# Nanobody design against type-4 uracil-DNA glycosylase

The target is a type-4 uracil-DNA glycosylase from Pseudomonadota.

Target sequence: MQAMGIPVWMPKTPHPPTPSPSRGEGEQEVVLTTFTSLSPSLLPSPLEGEGLGERGSSSSCTTLSWQDLRSAVQSCTHCEISKARTHTVFGAGNQQAAWMVIGEAPGAEEDRQGEPFVGKAGQLLNNMLLAIGMPRETVYIANVLKCRPPNNRDPKPDEAAHCRGYLERQIALVNPALILVVGRIAAQNLLQTDAPLARLRGKEHRAPLSGIPVVVTYHPAYLLRQPADKRKAWQDLLFAREVFARHVPAP

Starting nanobody, numbered sequentially along the chain: QVQLVESGGGLAKPGGSLRLSCVATGTIYSFLWMGWYRQAPGKDRELVAEILSNGGIYYADSVKGRFTISRDDAKNAVYLQMSDLKSEDTAVYYCNIFARVERGGRRPTGLYWGQGTRVTVSS

In silico complex, binder last:
């Protein structure tokens, strides 16, 4: 986890933002149906009126139930990364959370445990969330990639594209009021932009498909190496709380 | 099904005091934060004071030293003691609560607002 965020987190070059069409690659249905599963339903469906199970999940990733989605991720072998992983890391936390926290990819500890953000960077994330009144158990935590890349290398674009459909379905099922994205790679992937992290922080963005408010901050692994920037991350978290409050209107 | 009811607003003279109360009803399991926002005519809503479940307290610079936030968990209530009132404090004051609620054996979080209580400070 830590090494993945630090060596490549810094902006590489000033680059014109690649225009992301409002119907970009993330808008297409991701056909991951090879992993449709009959897993027991241990989790309630967040979909409106579908409390009776997986009725609407039979045809595509965009309609999978929570349980079928978890099974699809757990069994996924679409990219070479699946050969090196120990466990997939689906995500963790409150399925009806008001906030989602989205990071880049599992690190060594996450791969071993099958849980997101459980290493030292994850402990810092827990403390950050607790400090702003959003304890870890009240949010949903996920990564763009569900598998640890070999040697914690950066995800390749096609690897991120394969996993994006799972992430988009998780966003639809959780339906949060705010997304907190940590780190450059996760932010650029979610927002479909090449903009450096410095230009993404301090602004309210919108997720391309869902329109959900997005706030960007530093990856916790970076903050462990550069503690001076924790003050800026704190400002980002306070800003995320302000954005959250605005999108649940007063009477 | 949480409802917030503010009270304690009204008319005050400069230098005076008011105490706002907000009582939450419904199936609250635990609070994560609670606080007060205000909205003056023609202005955006702003955070005035808040208290986190861990006891952390925030005050806007404009009220620091004059306002005190407190809570009473047994009554599901949050209070704002306003002292040394100024005309700039004239606004509708809203209670805001983020909490875990009880719902069918689940404890989802929710953000809730009261209807508001008007405070007018004038000579």
């Amino acid at each position: 986890m830590q090494a993945m965020g630090i060596p490549v987190w810094m902006p590489k070059t000033p680059h014109p933002p690649t225009p992301s069409p409002s119907r970009g690659e993330g808008e297409q249905e991701v056909v991951l149906t090879t992993f449709t599963s009959l897993s027991p339903s241990l989790l309630p469906s967040p979909l409106e009126g579908e409390g009776l199970g997986e009725r609407g999940s039979s045809s595509s990733c965009t309609t999978l139930s929570w349980q079928d989605l978890r099974s699809a991720v757990q069994s996924c072998t679409h990219c070479e990364i699946s050969k090196a992983r120990t466990h997939t890391v689906f995500g963790a936390g409150n399925q009806q959370a008001a906030w989602m926290v989205i990071g880049e990819a599992p690190g060594a500890e996450e791969d071993r445990q099958g849980e997101p953000f459980v290493g030292k960077a994850g402990q810092l994330l827990n403390n950050m969330l607790l400090a702003i009144g959003m304890p870890r158990e009240t949010v949903y935590i996920a990564n763009v990639l569900k598998c640890r890349p070999p040697n914690n290398r950066d995800p390749k674009p096609d690897e991120a594209a394969h996993c994006r459909g799972y992430l988009e379905r998780q966003i639809a099922l959780v339906n949060p009021a705010l997304i907190l994205v940590v780190g450059r790679i996760a932010a650029q992937n979610l927002l479909q932009t090449d903009a450096p992290l410095a230009r993404l922080r301090g602004k309210e963005h919108r997720a391309p498909l869902s329109g959900i408010p997005v706030v960007v901050t530093y990856h916790p692994a970076y903050l462990l190496r550069q503690p001076a920037d924790k003050r800026k991350a704190w400002q980002d978290l306070l800003f995320a709380r302000e954005v959250f409050a605005r999108h649940v209107p007063a009477p | 099904q949480v409802q917030l009811v503010e009270s304690g607003g009204g008319l005050a003279k400069p230098g005076g005091s008011l105490r706002l109360s907000c009582v939450a009803t419904g199936t609250i399991y635990s609070f994560l934060w609670m606080g007060w926002y205000r909205q003056a005519p023609g202005k955006d809503r702003e955070l005035v004071a808040e208290i986190l479940s861990n006891g952390g307290i925030y005050y806007a610079d404009s009220v620091k030293g004059r306002f005190t936030i407190s809570r009473d968990d047994a009554k599901n209530a949050v209070y704002l003691q306003m002292s040394d009132l100024k005309s700039e404090d004239t606004a509708v004051y809203y209670c805001n609560i983020f909490a875990r609620v009880e719902r069918g054996g689940r404890r989802p979080t929710g953000l809730y607002w009261g209807q508001g209580t008007r405070v007018t400070v004038s000579s």

All structures here are predicted, and every binding outcome is computed from them rather than measured.

## Trial 1

L52R/R103H/L111M changes the starting nanobody in CDR2 and CDR3. L52 grazes target A131, I132, G133 and R241, R103 has no stable contact, and L111 packs against target F244 and V248.

The modelled interface deteriorates sharply, and the starting design remains the current lead. No reliable pose emerges. An arginine near target R241 could be repelled, and a flexible methionine may fit the hydrophobic patch less well than leucine.

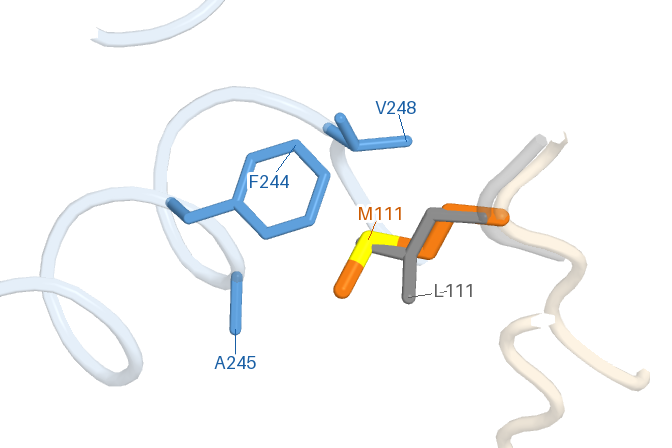
L111M beside target F244, A245 and V248, with the old side chain gray, the new one orange and target residues blue, as in all close-ups. Only one of the repeated predictions is pictured each time, with dashes for its possible hydrogen bonds; the text counts only contacts that most of the models share.

## Trial 2

In L32Y/W33Y/R106K, two changes fall in CDR1, where L32 rests on target P135 and T138, and W33 on target G133, M134, R241 and F244. R106, in CDR3, only brushes target Q96.

This variant is far more likely to bind, by the model, and becomes the current lead. In a shifted pose, Y32 adds packing on target E137, Y33 keeps G133 and R241 and hydrogen-bonds to the latter, and K106 packs on Q96. Binder F98 gains target T138, while binder R45 leaves target A250 and binder R100 loses its salt bridge to E137. Tyrosine's ring and hydroxyl may suit this partly polar surface, though no single change can be credited.

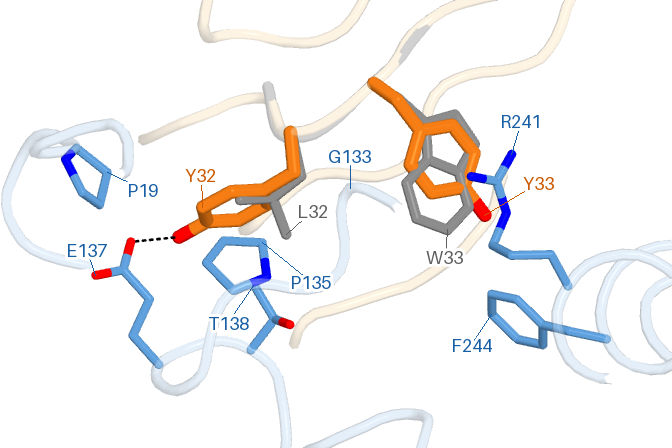
L32Y and W33Y with target G133, P135, E137, T138 and R241.

## Trial 3

F31I/K106R replaces a CDR1 residue with no stable contact and restores arginine where K106 packs on target Q96.

The modelled interface improves, so both changes enter the current lead. The pose shifts, but I31 still has no steady partner and R106 still packs on Q96. These contacts do not explain the gain.

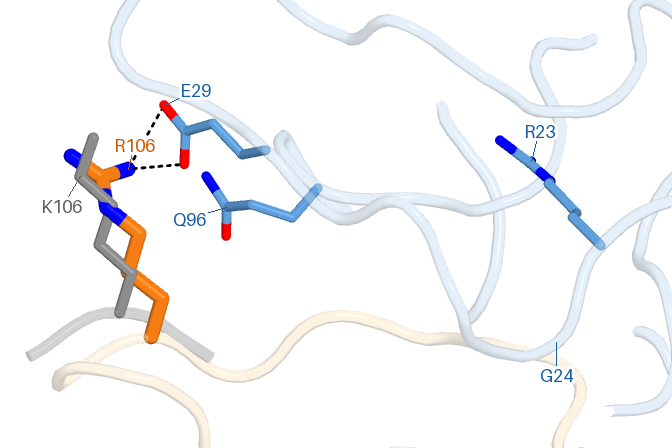
K106R with target R23, G24, E29 and Q96.

## Trial 4

Y32K/Y33L/P108F alters CDR1 and CDR3. Y32 lies on target P135 and T138, Y33 packs on target G133 and R241 and hydrogen-bonds to R241, and P108 touches target Q96.

By the model, binding is much less likely, and the changes are dropped. The variant has no dependable pose. Losing both rings plausibly removes flat packing surface, and leucine's side chain cannot hydrogen-bond. Replacing proline may also loosen CDR3.

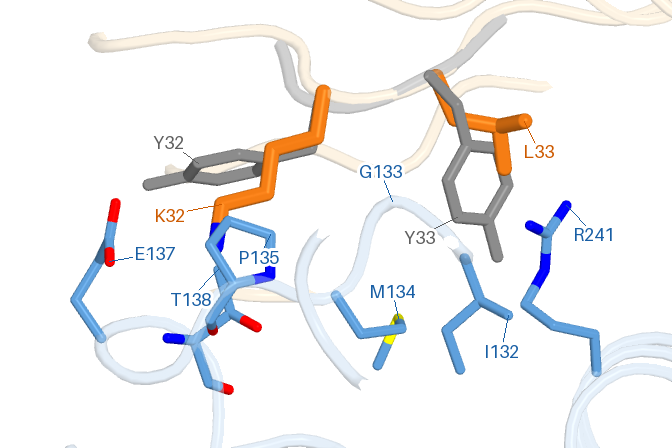
Y32K and Y33L near target G133, P135, T138 and R241.

## Trial 5

R100Y/T109Y/G110R lies entirely within CDR3. R100 grazes target N94 and E137, and G110 grazes target A98. T109 makes a backbone-to-backbone hydrogen bond with target Q96, bonds to the backbones of A98 and T138, and packs on T138.

The modelled interface deteriorates, leaving the current lead in place. The pose shifts, and Y100 and R110 find no steady partners. Y109 hydrogen-bonds to target N94 and the E137 backbone, and packs on Q96, E137 and T138. Binder Y32 gains E137 and binder F98 gains A98, but binder R106 leaves Q96. The new contacts apparently fail to replace the close backbone bonding that threonine allows.

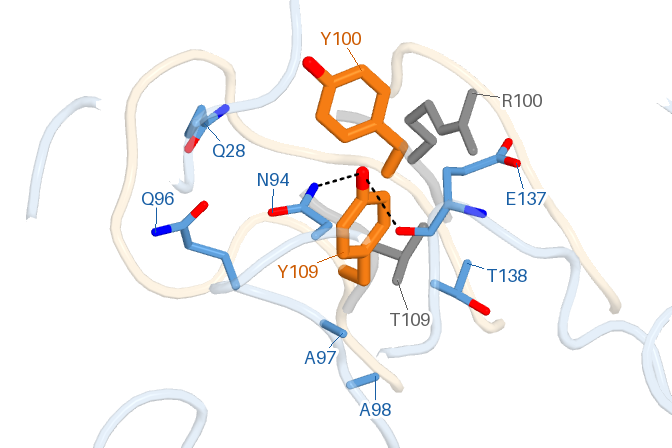
T109Y and R100Y with target N94, Q96, A98, E137 and T138.

## Trial 6

L52Y/Y59R/T109A changes L52, which now packs on target G133, and Y59, which has no stable contact. It also replaces T109, which bonds to the target backbone at Q96, A98 and T138.

The result is much less likely to bind, by the model, and is set aside. Y52 moves onto target I132 and W234, binder Y58 reaches target L238, and R59 stays unengaged. A109 merely brushes T138, and in the shifted pose binder R106 and Q115 lose target Q96 and P251, respectively. Alanine lacks threonine's hydroxyl, which may help seat the loop, but Y52 could also contribute.

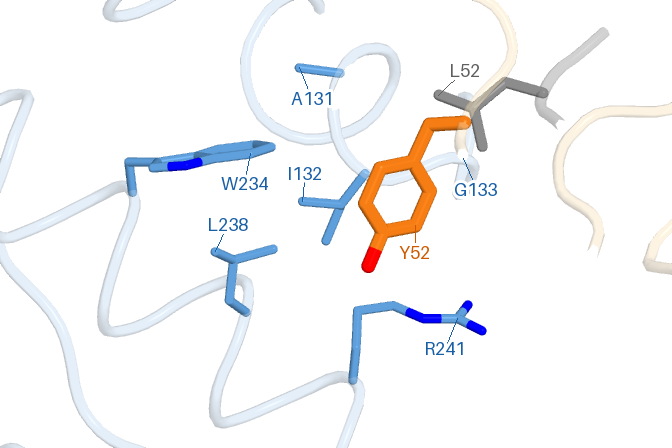
L52Y with target I132, G133, W234 and L238.

## Trial 7

Y58F/F98H changes two aromatic residues. Y58 in CDR2 packs on target H15, and F98 in CDR3 sits against target M134, T138 and F244.

A large deterioration of the modelled interface follows, and neither change is kept. The nanobody adopts a different pose, with no steady contact for F58. H98 retains M134 and T138 and hydrogen-bonds to the target G133 backbone, but loses F244. A smaller, polar ring probably suits this hydrophobic site poorly, although Y58F may share the blame.

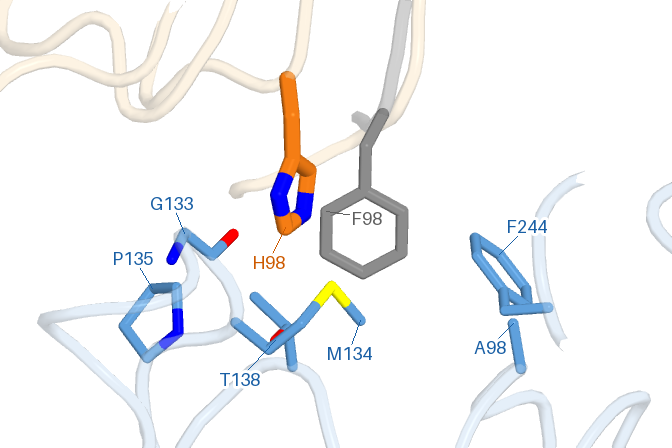
F98H with target G133, M134, T138 and F244.

## Trial 8

Y33K/L52F/Y59A/L111I spans all three CDRs. Y33 engages target G133 and R241, L52 also touches G133, Y59 has no steady partner, and L111 packs on target F244, A245 and V248.

The modelled interface deteriorates severely, so the current lead stands. No pose is predicted with confidence. Lysine would put a positive charge beside R241, and isoleucine branches closer to the backbone than leucine, which could spoil the fit at 111.

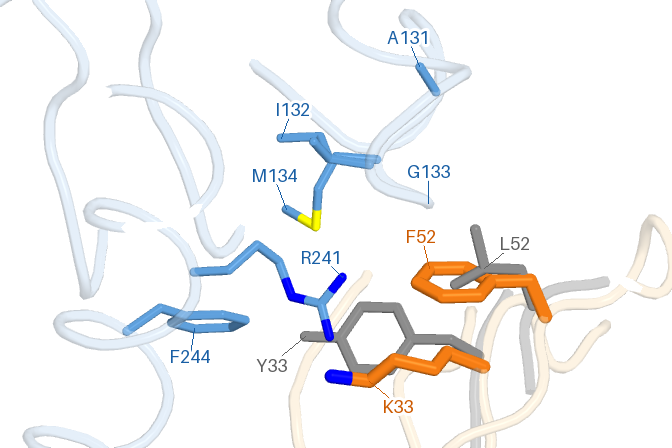
Y33K and L52F near target G133, M134 and R241.

## Trial 9

With Y32R/E50M/R106L/Y112L, the residues replaced are Y32 on target P135 and T138, E50 in a salt bridge with target R241, R106 on target Q96, and Y112, which has no stable contact.

Binding becomes far less likely, by the model, and the variant is discarded. Its placement on the target is uncertain. Methionine cannot balance the charge of R241, a plausible cost, and arginine at 32, like lysine earlier, may cover P135 less well than tyrosine.

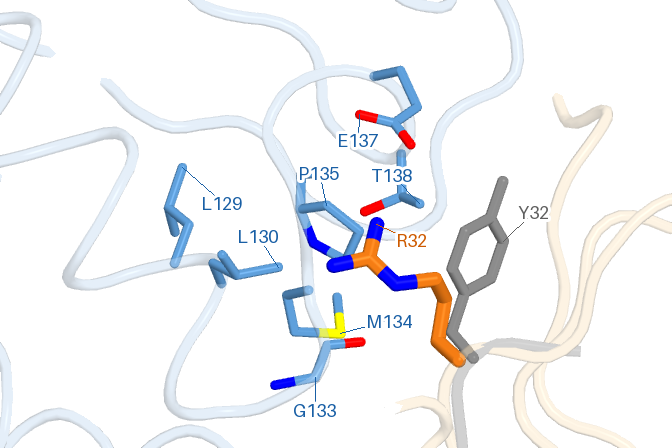
Y32R near target P135, E137 and T138.

## Trial 10

L52Y/Y59N is confined to CDR2, where L52 packs on target G133 and Y59 has no steady partner.

The current lead is retained because the modelled interface deteriorates greatly. There is no trustworthy pose. L52Y now features in a second large decline, this time with T109 intact, suggesting that a ring fits poorly here. However, Y59 changes both times and might support the loop without touching the target.

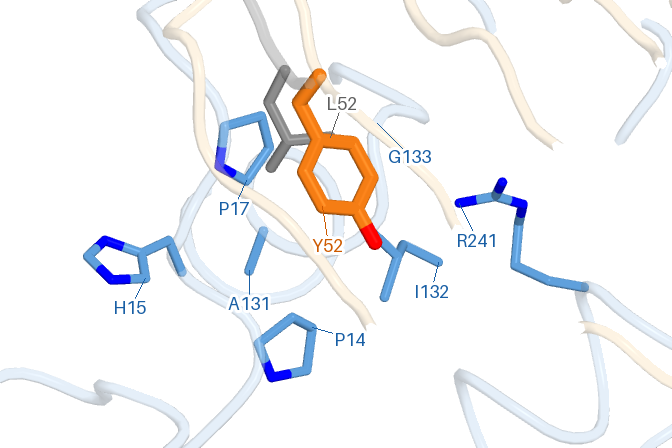
L52Y with target A131, I132, G133 and R241.

## Trial 11

L52V/Y58G/R106Y/P108Y shrinks two CDR2 residues and places two tyrosines in CDR3. L52 touches target G133, Y58 touches target H15, and R106 and P108 both pack on target Q96.

The model makes this variant much less likely to bind, and it goes no further. Without a reliable pose, the cause is unclear. Two rings could crowd Q96, and losing proline could reshape the loop next to binder T109.

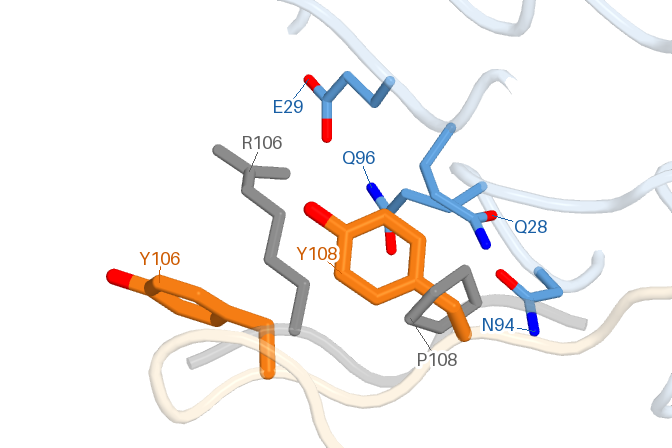
R106Y and P108Y near target N94 and Q96.

## Trial 12

L52G/G56Y/Y58P/G110A replaces L52 on target G133 and Y58 on target H15. G56 has no stable contact, and G110 grazes target A98.

The modelled interface holds about level, and the current lead stays. G52, P58 and A110 make no steady contacts, while Y56 brushes target P14, A131, W234 and L238. As the pose shifts, binder N54 hydrogen-bonds to the backbones of target L130 and A131, binder F98 gains A98, and binder L111 loses target A245. Gains may offset losses, and neither L52 nor Y58 appears indispensable in this combination.

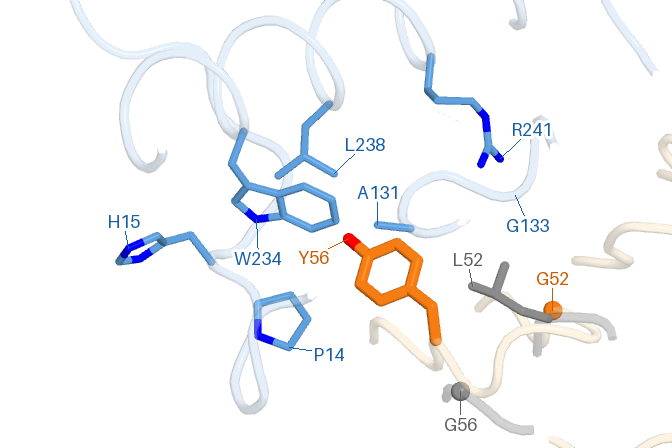
G56Y and L52G with target P14, A131, G133, W234 and L238.

## Trial 13

Y33F/R106K/L111D removes the hydroxyl from Y33, which packs on target G133 and R241 and hydrogen-bonds to R241. It also changes R106 on target Q96 and L111 on target F244, A245 and V248.

Here the modelled interface deteriorates steeply, and nothing is carried forward. No convincing pose is found. Aspartate would press a charge against a hydrophobic patch, and the phenylalanine side chain cannot hydrogen-bond to R241. K106 is a weaker suspect, having been part of an earlier lead.

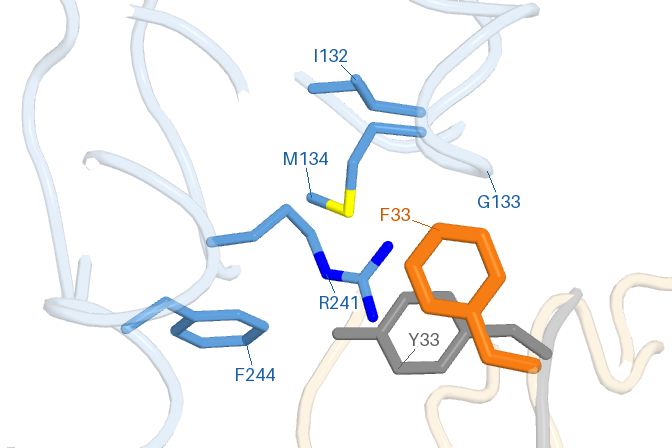
Y33F near target G133, R241 and F244.

## Trial 14

S30R/Y58F/R106K makes a change in each CDR. S30 has no steady partner, Y58 packs on target H15, and R106 packs on target Q96.

By the model, the variant is far less likely to bind than the current lead, which is kept. R30 forms a salt bridge with target E137, and F58 moves to target M4 and W234. In the shifted pose, K106 only skims Q96, binder P108 leaves it, and binder T109 loses its bonds to the Q96 and A98 backbones. That loosening of CDR3 probably outweighs the salt bridge.

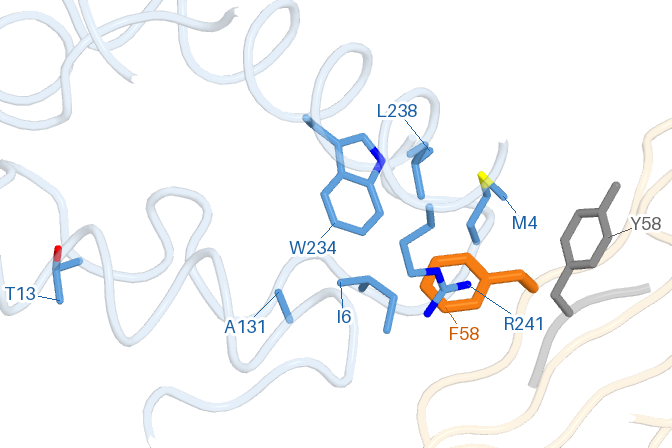
Y58F with target M4, W234 and L238.

## Trial 15

Y58N/P108D/Y112I replaces Y58 on target H15, P108 on target Q96, and Y112, which lacks a stable contact.

The modelled interface deteriorates, and the changes are not adopted. The pose shifts, with N58 packing on target M4, D108 just reaching Q96 and I112 unengaged. Binder R106 loses Q96, and binder T109 again loses its bonds to the Q96 and A98 backbones. Proline's rigidity may help hold this stretch in place, though the preceding trial loses the same bonds with P108 present.

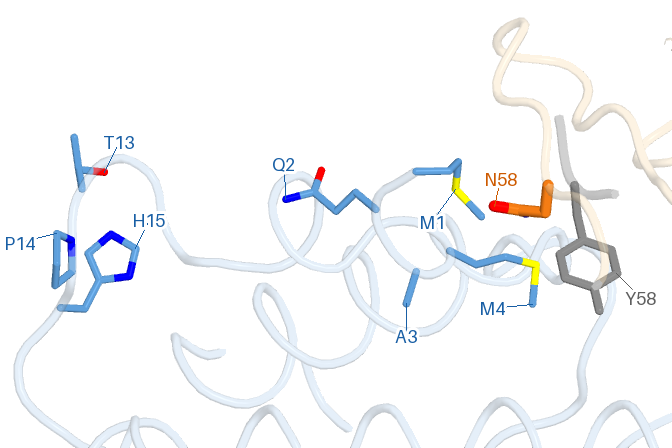
Y58N with target M4, P14 and H15.

## Trial 16

In S30R/N54T/R100L/R107T, S30 starts with no steady partner, N54 grazes target L130, and R100 grazes target N94 and E137. R107 hydrogen-bonds to N94 through its backbone.

This variant is more likely to bind, by the model, and takes over as the current lead. The pose shifts, and R30 forms a salt bridge with target E137. T54 still brushes L130, L100 brushes N94, and T107 keeps the backbone bond, which needs no arginine side chain. The salt bridge may help now that the CDR3 bonds survive, but trial 14 shows that it is not sufficient.

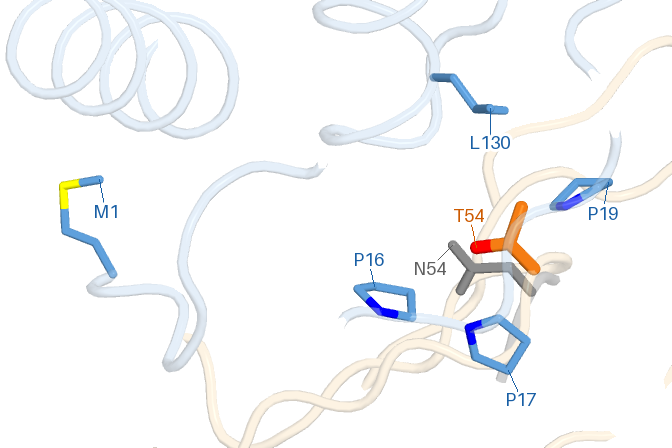
N54T with target P16, P17, P19 and L130.

## Trial 17

F98L/L111F swaps two hydrophobic side chains in CDR3. F98 packs on target M134, T138 and F244, and L111 on target F244, A245 and V248.

The modelled interface deteriorates heavily, and the current lead is unchanged. The variant has no reliable pose. Since both replacements are hydrophobic, shape probably matters: leucine may underfill one site while phenylalanine crowds the other.

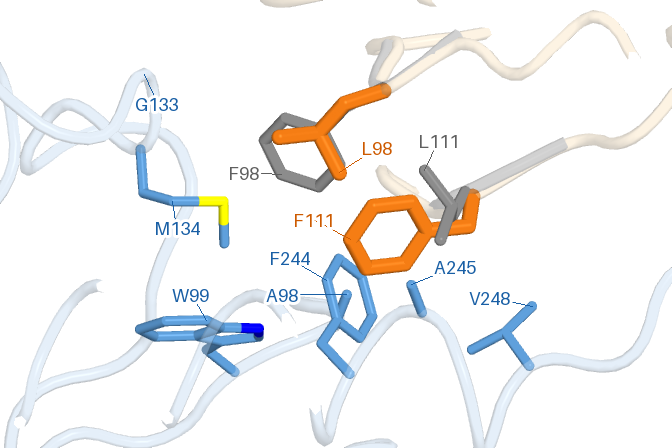
F98L and L111F near target M134, F244, A245 and V248.

## What the predictions favor

The best design comes from trial 16 and carries S30R/F31I/L32Y/W33Y/N54T/R100L/R107T. Its predicted interface is confident, and by the model it is far more likely to bind than the starting nanobody.

Final sequence: QVQLVESGGGLAKPGGSLRLSCVATGTIYRIYYMGWYRQAPGKDRELVAEILSTGGIYYADSVKGRFTISRDDAKNAVYLQMSDLKSEDTAVYYCNIFALVERGGRTPTGLYWGQGTRVTVSS

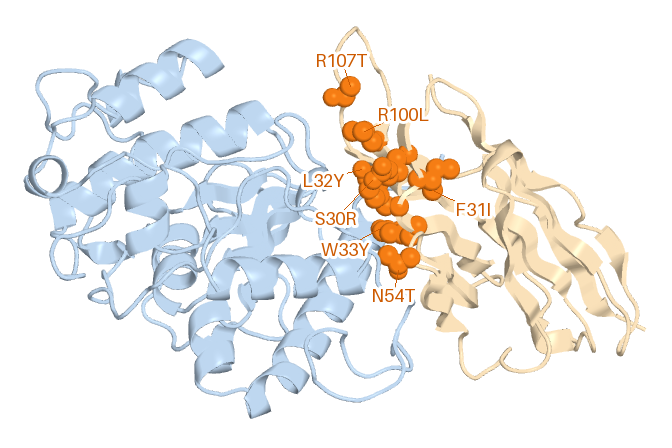
The final complex, with the target pale blue, the binder pale orange and side chains that differ from the start as orange spheres.

Every trial combines changes, so preferences at single positions are inferences. The predictions favor closely fitted hydrophobic side chains around target M134, F244, A245 and V248, with phenylalanine at binder 98 and leucine at 111. Every variant altering either fares much worse. The nanobody framework extends this surface through Y37, Y94, W113 and Q115, which together cover target A245 and V248 to P251. W113 also hydrogen-bonds to the V248 backbone.

Target R241 is best met by an acid at binder 50 and a hydrogen-bonding ring, tyrosine, at 33. Tyrosine at binder 32 covers target P135 and T138, and arginine at 30 can pair with target E137. In CDR3, the predictions favor R106 and P108 against target Q96, a backbone bond from position 107 to target N94, and threonine at 109 bonded to the target backbone at Q96, A98 and T138.

The changes to avoid appear to be positive charges at binder 32 or 33, polar or reshaped side chains at 98 or 111, larger residues at 52, and anything that trades the backbone bonds of T109 for new contacts elsewhere.